Client: The target is the bacterial addiction module toxin RelE. The binder is a nanobody of 124 residues, numbered sequentially along the chain shown.
Target sequence: MSFKIIPTGHFKDQVRSLMRKYPRIRQDLRELDRILRENPYAGVSLGQHAHKLRLGSADMARGKRGGYRVITYVNDGAGKIRLLTIYAKPRKADISDAEIKYILEKEGML
Starting nanobody: QVQLVESGGSLVQPGGSLRLSCAASGRTSSLDTMGWFRQAPGKEREFVAAIELLPGDTNYADSAKGRFTLSRDNTKNTVYLQMNSLKPDDTAVYYCAASEAFGILRSVSDYDYWGQGTQVTVSS

Modelled complex:
């Protein structure tokens, strides 16, 4: 049974913002699709069915740079992976429980 | 709730061209993929082409490659299927479909919303 990968409105807004600096993010999103179809639980668990996934960037330099961070939410019962948000180079602590809850609320999942 | 309305189906001679349109209305902000399926009498509904909003790619069934072009109006929630070099085998009801999911979506079960269909007939 394959999972459907569903971007949230917030995720789509973040991609549009990133495209101004990183126009090849379109190619990187294809890789995200491949990763999640192979393993819906890819990345590090954040609890509450969420994971933080490291995604390489065609536009960023190799080596020390991290690329993007993608936050996913996996609903096993519905066979769905929600793409909650994406950002480049983390500059602060991990996404908070309140932020995850906020995004889920906006998507009608709570 | 999303509504899809197809237009452009017609009778055309072999070798001719048609342009199908599909306009989406309602809560269209949730959609990521729009595409076309077709169903000939006595056959299963089959994939023709789809375009993703993110990352913005198009994919085609083998029967459509090189003859059909799927495009999207960036200012509207409308997709177009330009069909060239039409053959009698292209005769079918063409259905617009839409999904909230992204990725390569080729199965009927991948799509959440469907139009009523538009008839394309290729005959001498």
């Amino acid at each position: 049974m394959s999972f459907k990968i569903i971007p949230t409105g917030h995720f789509k807004d973040q991609v549009r913002s990133l495209m101004r600096k990183y126009p090849r993010i379109r190619q990187d999103l294809r890789e995200l699709d491949r990763i999640l179809r192979e393993n819906p639980y890819a990345g590090v668990s954040l609890g509450q069915h969420a994971h933080k996934l490291r995604l390489g960037s065609a536009d960023m330099a190799r080596g020390k740079r991290g690329g993007y961070r993608v936050i996913t939410y996996v609903n096993d019962g519905a066979g769905k992976i929600r793409l909650l948000t994406i950002y480049a180079k983390p500059r602060k602590a991990d996404i908070s429980d309140a932020e995850i809850k906020y995004i889920l609320e906006k998507e009608g999942m709570l | 709730q999303v509504q899809l309305v197809e237009s452009g189906g017609s009778l055309v001679q072999p070798g001719g061209s048609l342009r199908l349109s599909c306009a989406a209305s309602g809560r269209t902000s949730s959609l990521d993929t729009m595409g076309w399926f077709r169903q000939a009498p006595g056959k299963e509904r089959e994939f023709v082409a789809a375009i993703e909003l993110l990352p913005g790619d198009t994919n085609y069934a083998d029967s459509a490659k090189g003859r059909f072009t799927l495009s999207r109006d960036n200012t509207k929630n409308t997709v177009y299927l330009q069909m060239n070099s039409l053959k009698p085998d292209d005769t079918a009801v063409y259905y617009c479909a839409a999904s909230e999911a992204f990725g390569i979506l080729r199965s009927v079960s991948d799509y959440d919303y469907w139009g009523q269909g538009t008839q394309v007939t290729v005959s001498s």
How does the starting design sit on the toxin?

Consultant: All three binding loops take part. Every structure and every verdict on binding here is computed; nothing has been measured in a laboratory, so whether any of these designs really binds is unknown. In the model, CDR3 does much of the work. The binder's Phe102 pairs backbone to backbone with target Ile5, packs on Ile5, Pro7 and Leu83, and makes a backbone hydrogen bond to Arg37. Nearby, Ala101 packs on target Lys4, Ser109 makes a backbone hydrogen bond to that lysine, and Asp112 forms a salt bridge with it.

CDR2 lies against target helices. Its Leu54 packs on Lys12 and Val15, Pro55 packs on Arg26 and Leu29 and makes a backbone hydrogen bond to Arg26, Glu52 forms a salt bridge with Arg30, and Asp57 forms salt bridges with both arginines. In CDR1, Ser29 and Leu31 make backbone hydrogen bonds to Lys12, while Asp32 packs on Pro7. The target surface is thus a mix of greasy patches and positive charges.

Client: Take that design as the template. What does the variant E52H/L53V do, with both replacements in CDR2?

Consultant: It is computed to be neutral, so the template stays as it is. Glu52 gives up its salt bridge with target Arg30, and His52 finds no steady partner. Residue 53 has no steady contact as leucine and only grazes Arg16 as valine. Elsewhere, the binder's Ile104 gains a backbone hydrogen bond to Arg37, which may help offset the lost salt bridge.

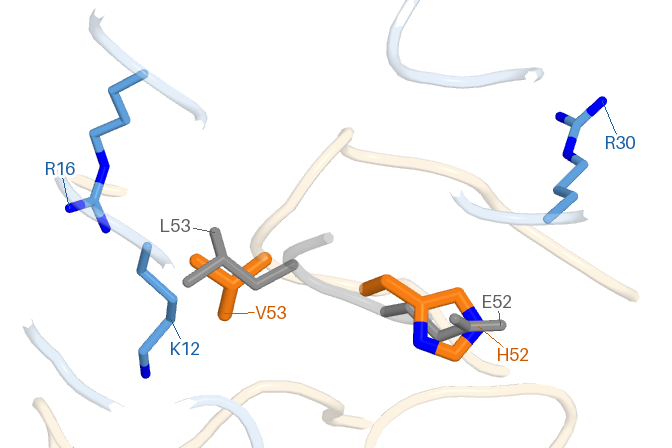
E52H/L53V, with the old side chains in gray, the new ones in orange and target Lys12, Arg16 and Arg30 in blue. Only one of the repeated predictions is pictured each time, with dashes for its possible hydrogen bonds; some don't hold up in repeat predictions, and the text doesn't count them.

Client: And E52W/G103W, which puts one tryptophan in CDR2 and another in CDR3?

Consultant: This variant strongly underperforms in silico, and the template is unchanged. Before the change, Glu52 holds Arg30 through a salt bridge, and Gly103 lies lightly against Arg30, Asp33 and Arg37. Afterwards the model offers no pose that can be trusted, so no new contacts can be read. Two large aromatic side chains may be too bulky for this interface, but the pair doesn't show which one does the harm.

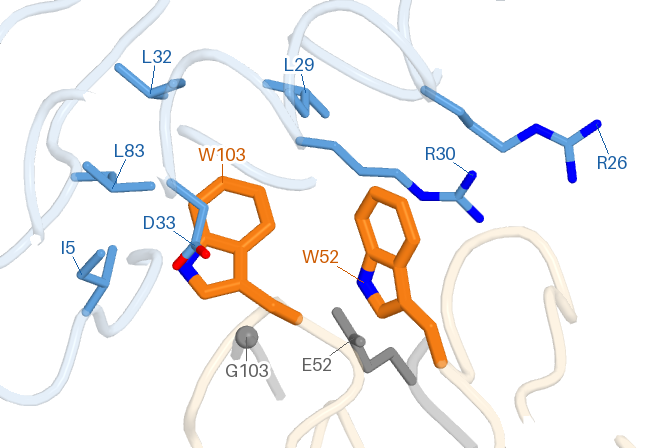
E52W/G103W beside target Ile5, Arg26, Leu29, Arg30, Leu32, Asp33 and Leu83.

Client: What about P55N/D57G, again in CDR2?

Consultant: It is computed to be favorable, and both replacements are carried forward in a new template. This happens even though contacts are lost. Pro55 packs on target Arg26 and Leu29 and has a backbone hydrogen bond to Arg26; Asn55 keeps only the packing on Arg26. Asp57 gives up salt bridges with Arg26 and Arg30, leaving Gly57 just brushing Arg30. Leu31 also loses its backbone hydrogen bond to Lys12. The contacts don't explain the gain, and the two replacements can't be credited separately.

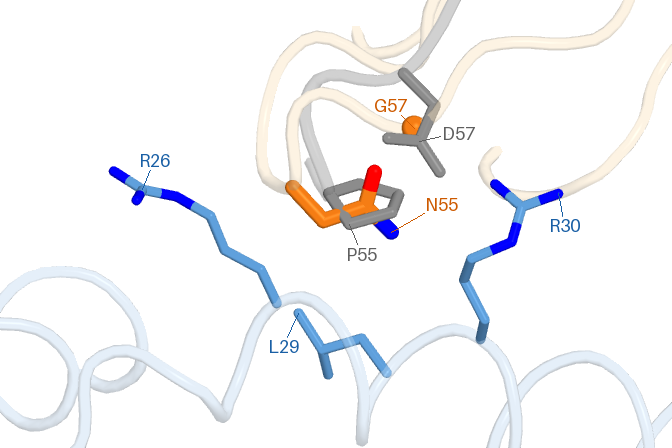
P55N/D57G, with target Arg26, Leu29 and Arg30.

Client: On this new template, what follows from F102L in CDR3?

Consultant: F102L underperforms in silico, so Phe102 stays. In the current template, Phe102 packs on target Ile5, Pro7, Leu29, Asp33 and Leu83, besides pairing with the backbone of Ile5 and making a backbone hydrogen bond to Arg37. Leu102 keeps the pairing with Ile5 but packs only on Pro7, and the bond to Arg37 is gone. A likely reason is that leucine's shorter side chain covers less of this largely greasy patch.

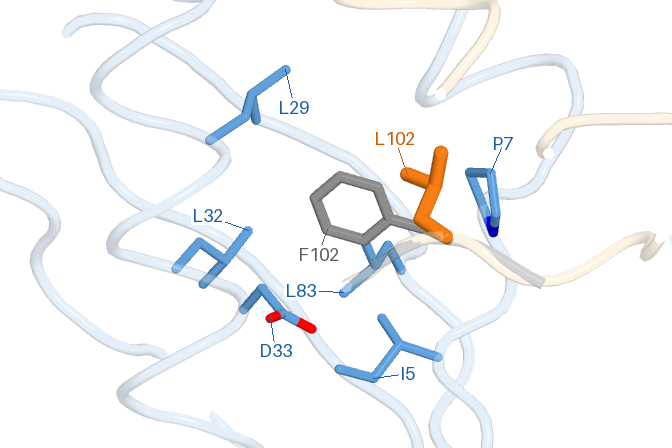
F102L, with target Ile5, Pro7, Leu29, Leu32, Asp33 and Leu83.

Client: Next door is a glycine. What does G103Y do?

Consultant: It is computed to be strongly unfavorable, and the glycine remains. Gly103 has only slight contact with target Asp33 and Arg37. With Tyr103 the model no longer settles on a dependable placement for the nanobody. Glycine has no side chain, so the tyrosine's bulk probably has too little room here.

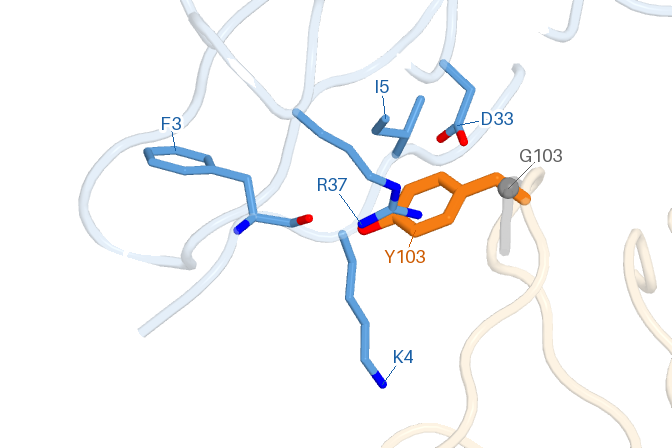
G103Y laid onto the earlier design's pose, with target Phe3, Lys4, Ile5, Asp33 and Arg37.

Client: How does S30G/F102P fare, with one replacement in CDR1 and one in CDR3?

Consultant: It falls far behind the template in silico and is not adopted. Ser30 has only a glancing contact with target Lys12, whereas Phe102 is the residue that packs broadly and bonds through its backbone to Ile5 and Arg37. The variant has no reliable pose. Proline's rigid ring may disturb those backbone bonds, although the simultaneous change at 30 keeps that from being certain.

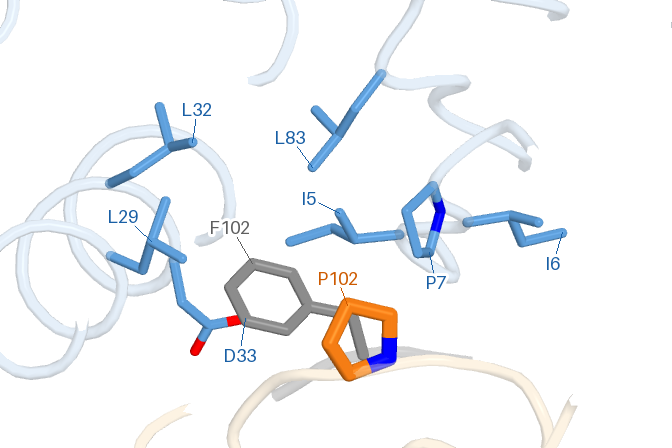
F102P, with target Ile5, Ile6, Pro7, Leu29, Leu32, Asp33 and Leu83.

Client: Returning to CDR2, what if the two residues changed earlier become large and greasy, as N55W/G57L?

Consultant: The variant underperforms in silico, so Asn55 and Gly57 stay. Yet both positions gain contact: Trp55 packs on target Val15, Met19, Arg26 and Leu29, where Asn55 packs on Arg26 alone, and Leu57 packs on Arg30, which Gly57 hardly meets. Asp32 also starts to pack on Lys12. Meanwhile Ser29 loses its backbone hydrogen bond to Lys12, and Ala101 loses its packing on Lys4. Perhaps the added bulk costs the other loops some of their fit; the pair can't say which residue is responsible.

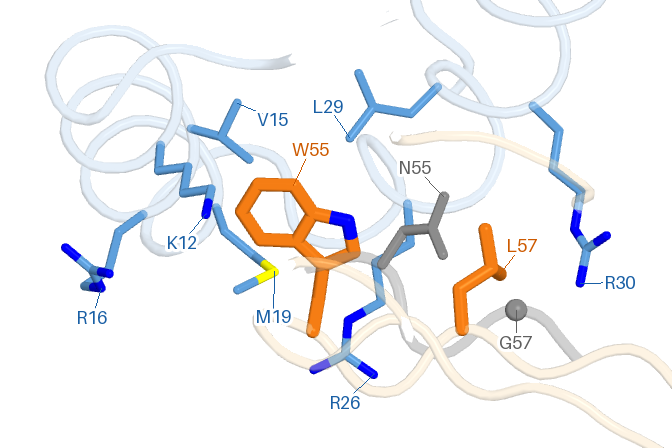
N55W/G57L, with target Lys12, Val15, Arg16, Met19, Arg26, Leu29 and Arg30.

Client: Consider L105F/S109A, both in CDR3.

Consultant: This is computed to be strongly unfavorable, and the template holds. Leu105 touches target Arg37 only lightly, while Ser109 makes a backbone hydrogen bond to Lys4. No trustworthy pose emerges for the variant, so the fate of that bond is unknown. Phenylalanine's extra size at 105 is one possible cause, but the two replacements are not separated here.

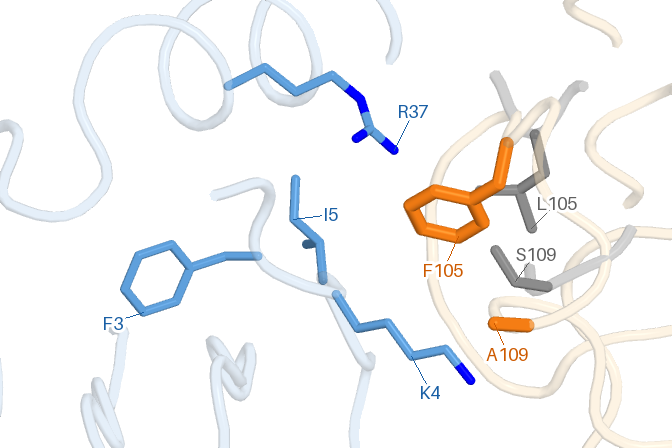
L105F/S109A, with target Phe3, Lys4, Ile5 and Arg37.

Client: What happens with G57D/G103H, which restores the original aspartate at 57 and puts histidine at 103?

Consultant: It strongly underperforms in silico; both glycines are kept. In the template, Gly57 grazes target Arg30, and Gly103 lies lightly by Asp33 and Arg37. The model can't place the variant with confidence, so there is no sign of whether Asp57 regains its salt bridges. The histidine again puts a side chain where G103Y also fails, which makes bulk at 103 a plausible cause, though not an isolated one.

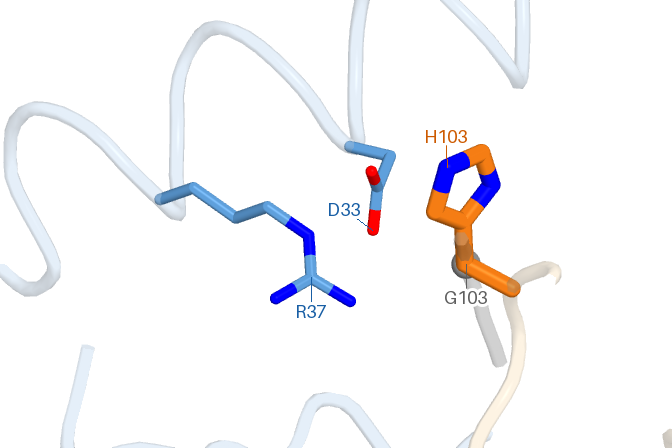
The G103H replacement, with target Asp33 and Arg37.

Client: Does a long, positively charged side chain do any better there, as in G103R?

Consultant: No, G103R is computed to be strongly unfavorable, and Gly103 stays in the template. The glycine's light contacts with target Asp33 and Arg37 give way to an unreliable pose. An arginine could in principle attract Asp33, but it would also come near the like charge of Arg37. Its size is the simpler explanation, and one that tyrosine shares.

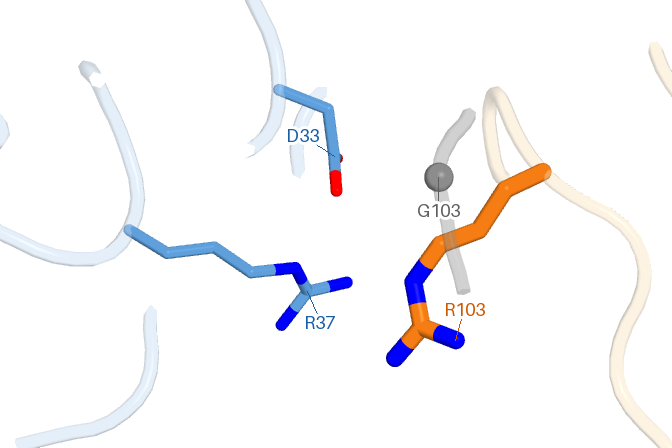
G103R, with target Asp33 and Arg37.

Client: In CDR1, what is the effect of S29H?

Consultant: S29H is computed to make no real difference, and the template keeps serine. Residue 29 makes a backbone hydrogen bond to target Lys12 both before and after the replacement. Since that bond comes from the backbone, the identity of the side chain probably matters little here.

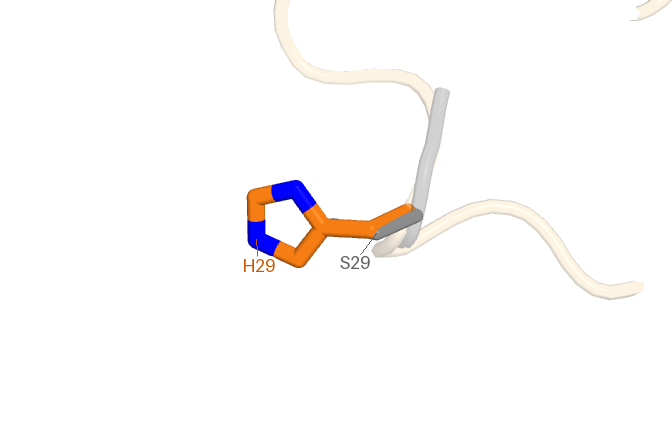
S29H in CDR1, where no target residue is close enough to be drawn.

Client: What about L105Y, on its own in CDR3?

Consultant: It is computed to be strongly unfavorable, so Leu105 remains. The leucine has only marginal contact with target Arg37, but replacing it leaves the model without a convincing pose. Tyrosine is larger and more polar. Size is the feature it shares with the phenylalanine in L105F/S109A, so a limit on bulk is a reasonable inference.

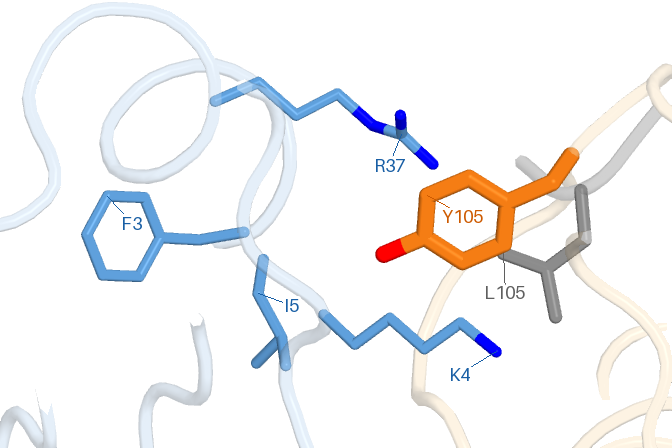
L105Y, with target Phe3, Lys4, Ile5 and Arg37.

Client: And A101L/I104L, two modest changes in the same loop?

Consultant: The variant falls far short of the template in silico and is set aside. Ala101 packs on target Lys4, and Ile104 sits loosely by Arg30, Asp33 and Arg37. The new model has no pose firm enough to interpret. Leucine is larger than alanine, so crowding at 101 is possible; leucine and isoleucine are equal in size, so bulk alone wouldn't explain trouble at 104. The joint test leaves the question open.

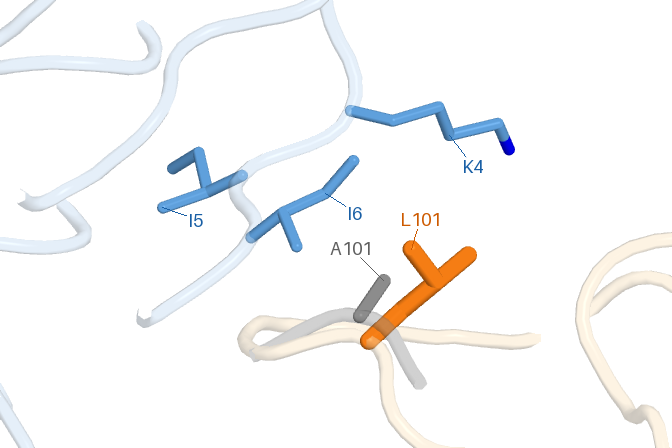
The A101L replacement, with target Lys4, Ile5 and Ile6.

Client: What does E100W do at the neighboring position?

Consultant: E100W strongly underperforms in silico, and the glutamate is retained. Glu100 has only faint contact with target Ile6 and Pro7. Those are greasy neighbors, which might seem to suit tryptophan, yet the variant has no dependable pose. The much larger side chain may simply not fit.

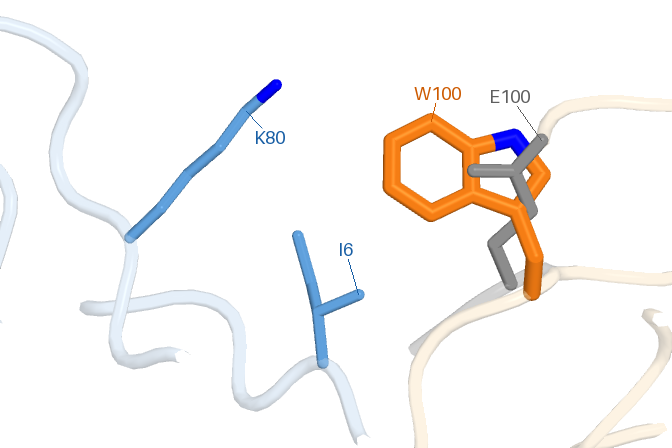
E100W, with target Ile6 and Lys80.

Client: Position 102 can also take a flexible side chain. How does F102M compare?

Consultant: F102M outperforms the template in silico, so Met102 is carried forward. It keeps the backbone pairing with target Ile5, the backbone hydrogen bond to Arg37, and the packing on Ile5, Pro7 and Leu29. It does lose Phe102's packing on Asp33 and Leu83. Methionine is greasy and longer than leucine, which may help it retain contacts that F102L loses. Why it should surpass phenylalanine is not evident from the contacts.

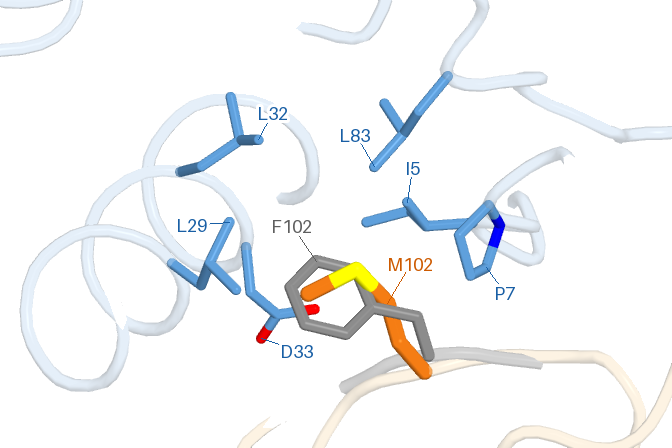
F102M, with target Ile5, Pro7, Leu29, Leu32, Asp33 and Leu83.

Client: With Met102 in the template, what does L54D do in CDR2?

Consultant: It is computed to be strongly unfavorable, so Leu54 stays. The leucine packs on target Phe11, Lys12, Val15 and Leu29. Asp54 has none of that packing and makes only a backbone hydrogen bond to Arg26. A charged side chain is probably a poor match for a pocket lined largely by greasy residues, even with a lysine at hand.

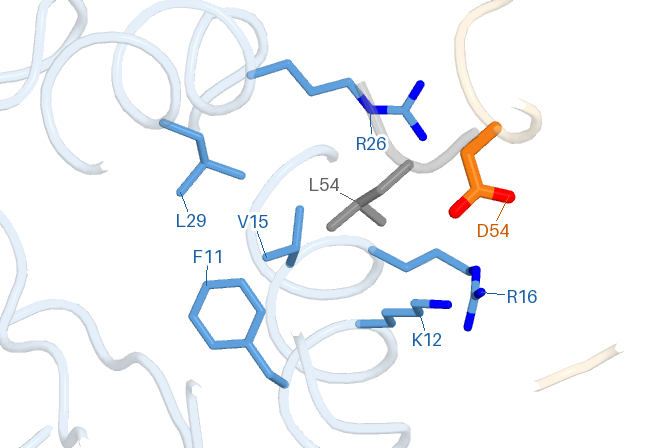
L54D, with target Phe11, Lys12, Val15, Arg16, Arg26 and Leu29.

Client: What about L31I/D32L in CDR1?

Consultant: This variant strongly underperforms in silico, and neither replacement is kept. Leu31 lies lightly against target Lys12, and Asp32 packs on Pro7. Afterwards, the placement of the nanobody is too uncertain to read. L31I is a small change in character and D32L a large one, from charged to greasy, but nothing here assigns the loss to either.

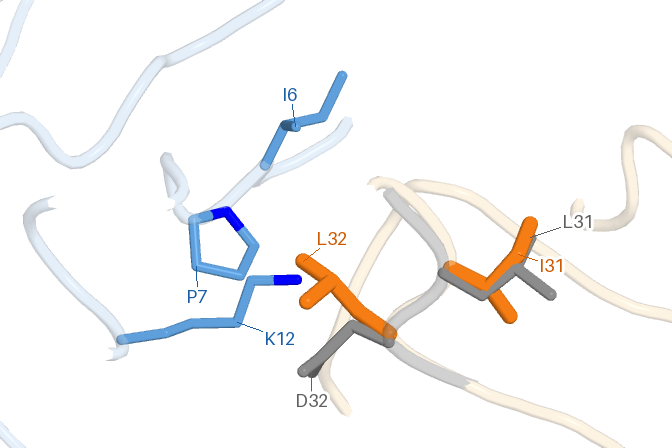
L31I/D32L laid onto the earlier design's pose, with target Ile6, Pro7 and Lys12.

Client: And if Asp32 becomes a small polar residue instead, as D32S?

Consultant: D32S is computed to be favorable, and Ser32 enters the template. It keeps the packing on target Pro7 and adds a hydrogen bond to Lys12. Leu31 regains a backbone hydrogen bond to Lys12, and Met102 now packs on Asp33. Serine's small, polar side chain seems to suit this spot beside both a proline and a lysine.

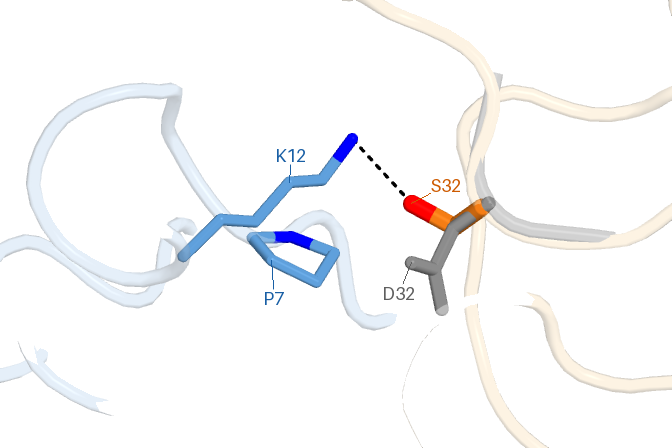
D32S, with target Pro7 and Lys12.

Client: Does G57H improve on this template?

Consultant: It is computed to be on a par with it, so Gly57 stays. His57 gains a hydrogen bond to target Arg30 and packs on it, where Gly57 barely reaches. However, Met102 loses its packing on Asp33. The local gain may be offset by that loss.

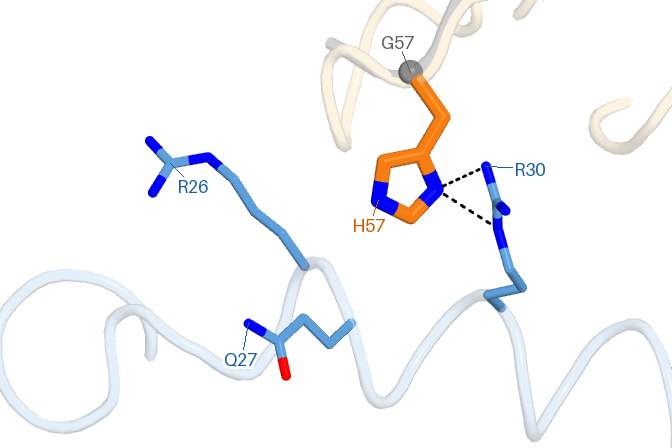
G57H, with target Arg26, Gln27 and Arg30.

Client: Which design stands as the overall best?

Consultant: The template carrying D32S, P55N, D57G and F102M. It is predicted to be far better than the starting design, with a confidently modelled interface.
Final nanobody: QVQLVESGGSLVQPGGSLRLSCAASGRTSSLSTMGWFRQAPGKEREFVAAIELLNGGTNYADSAKGRFTLSRDNTKNTVYLQMNSLKPDDTAVYYCAASEAMGILRSVSDYDYWGQGTQVTVSS

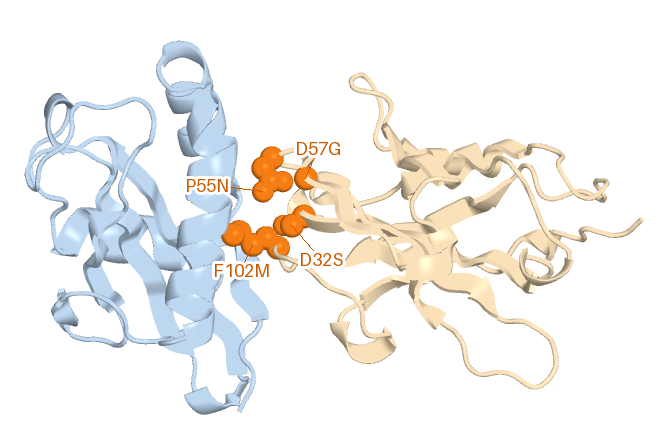
The whole final complex, with the target in pale blue, the binder in pale orange and the side chains that differ from the start as orange spheres.

Client: What, then, does this target want from a binder?

Consultant: The predictions favor a greasy, flexible side chain at 102, set against target Ile5 and Pro7, with backbone bonds to Ile5 and Arg37. Methionine ranks above phenylalanine there, and leucine below it; proline fails, though only alongside S30G. Position 54 favors leucine against Lys12, Val15 and Leu29, and aspartate is strongly disfavored.

At 32, a small polar residue that can reach Lys12 while resting on Pro7 is favored. Leucine does badly there, but only in a pair with L31I. Ser29 and Leu31 add backbone bonds to Lys12, and the side chain at 29 appears tolerant.

Around Lys4, the modelled contacts come from Ala101, Ser109 and Asp112. Asp112 is never varied, and the others change only in pairs, so their individual importance remains open.

The clearest warning concerns bulk in CDR3. Gly103 tolerates neither tyrosine nor arginine alone, Leu105 doesn't accept tyrosine, and Glu100 doesn't accept tryptophan. In CDR2, asparagine at 55 with glycine at 57 is favored over both proline with aspartate and tryptophan with leucine, while histidine at 57 is neutral. The salt bridge from Glu52 to Arg30 looks dispensable, since E52H/L53V loses it at no predicted cost.

More contact, then, is not automatically better here. The predictions favor keeping the CDR3 backbone bonds and the greasy packing, and adding polar contacts only where the rest of the interface stays in place.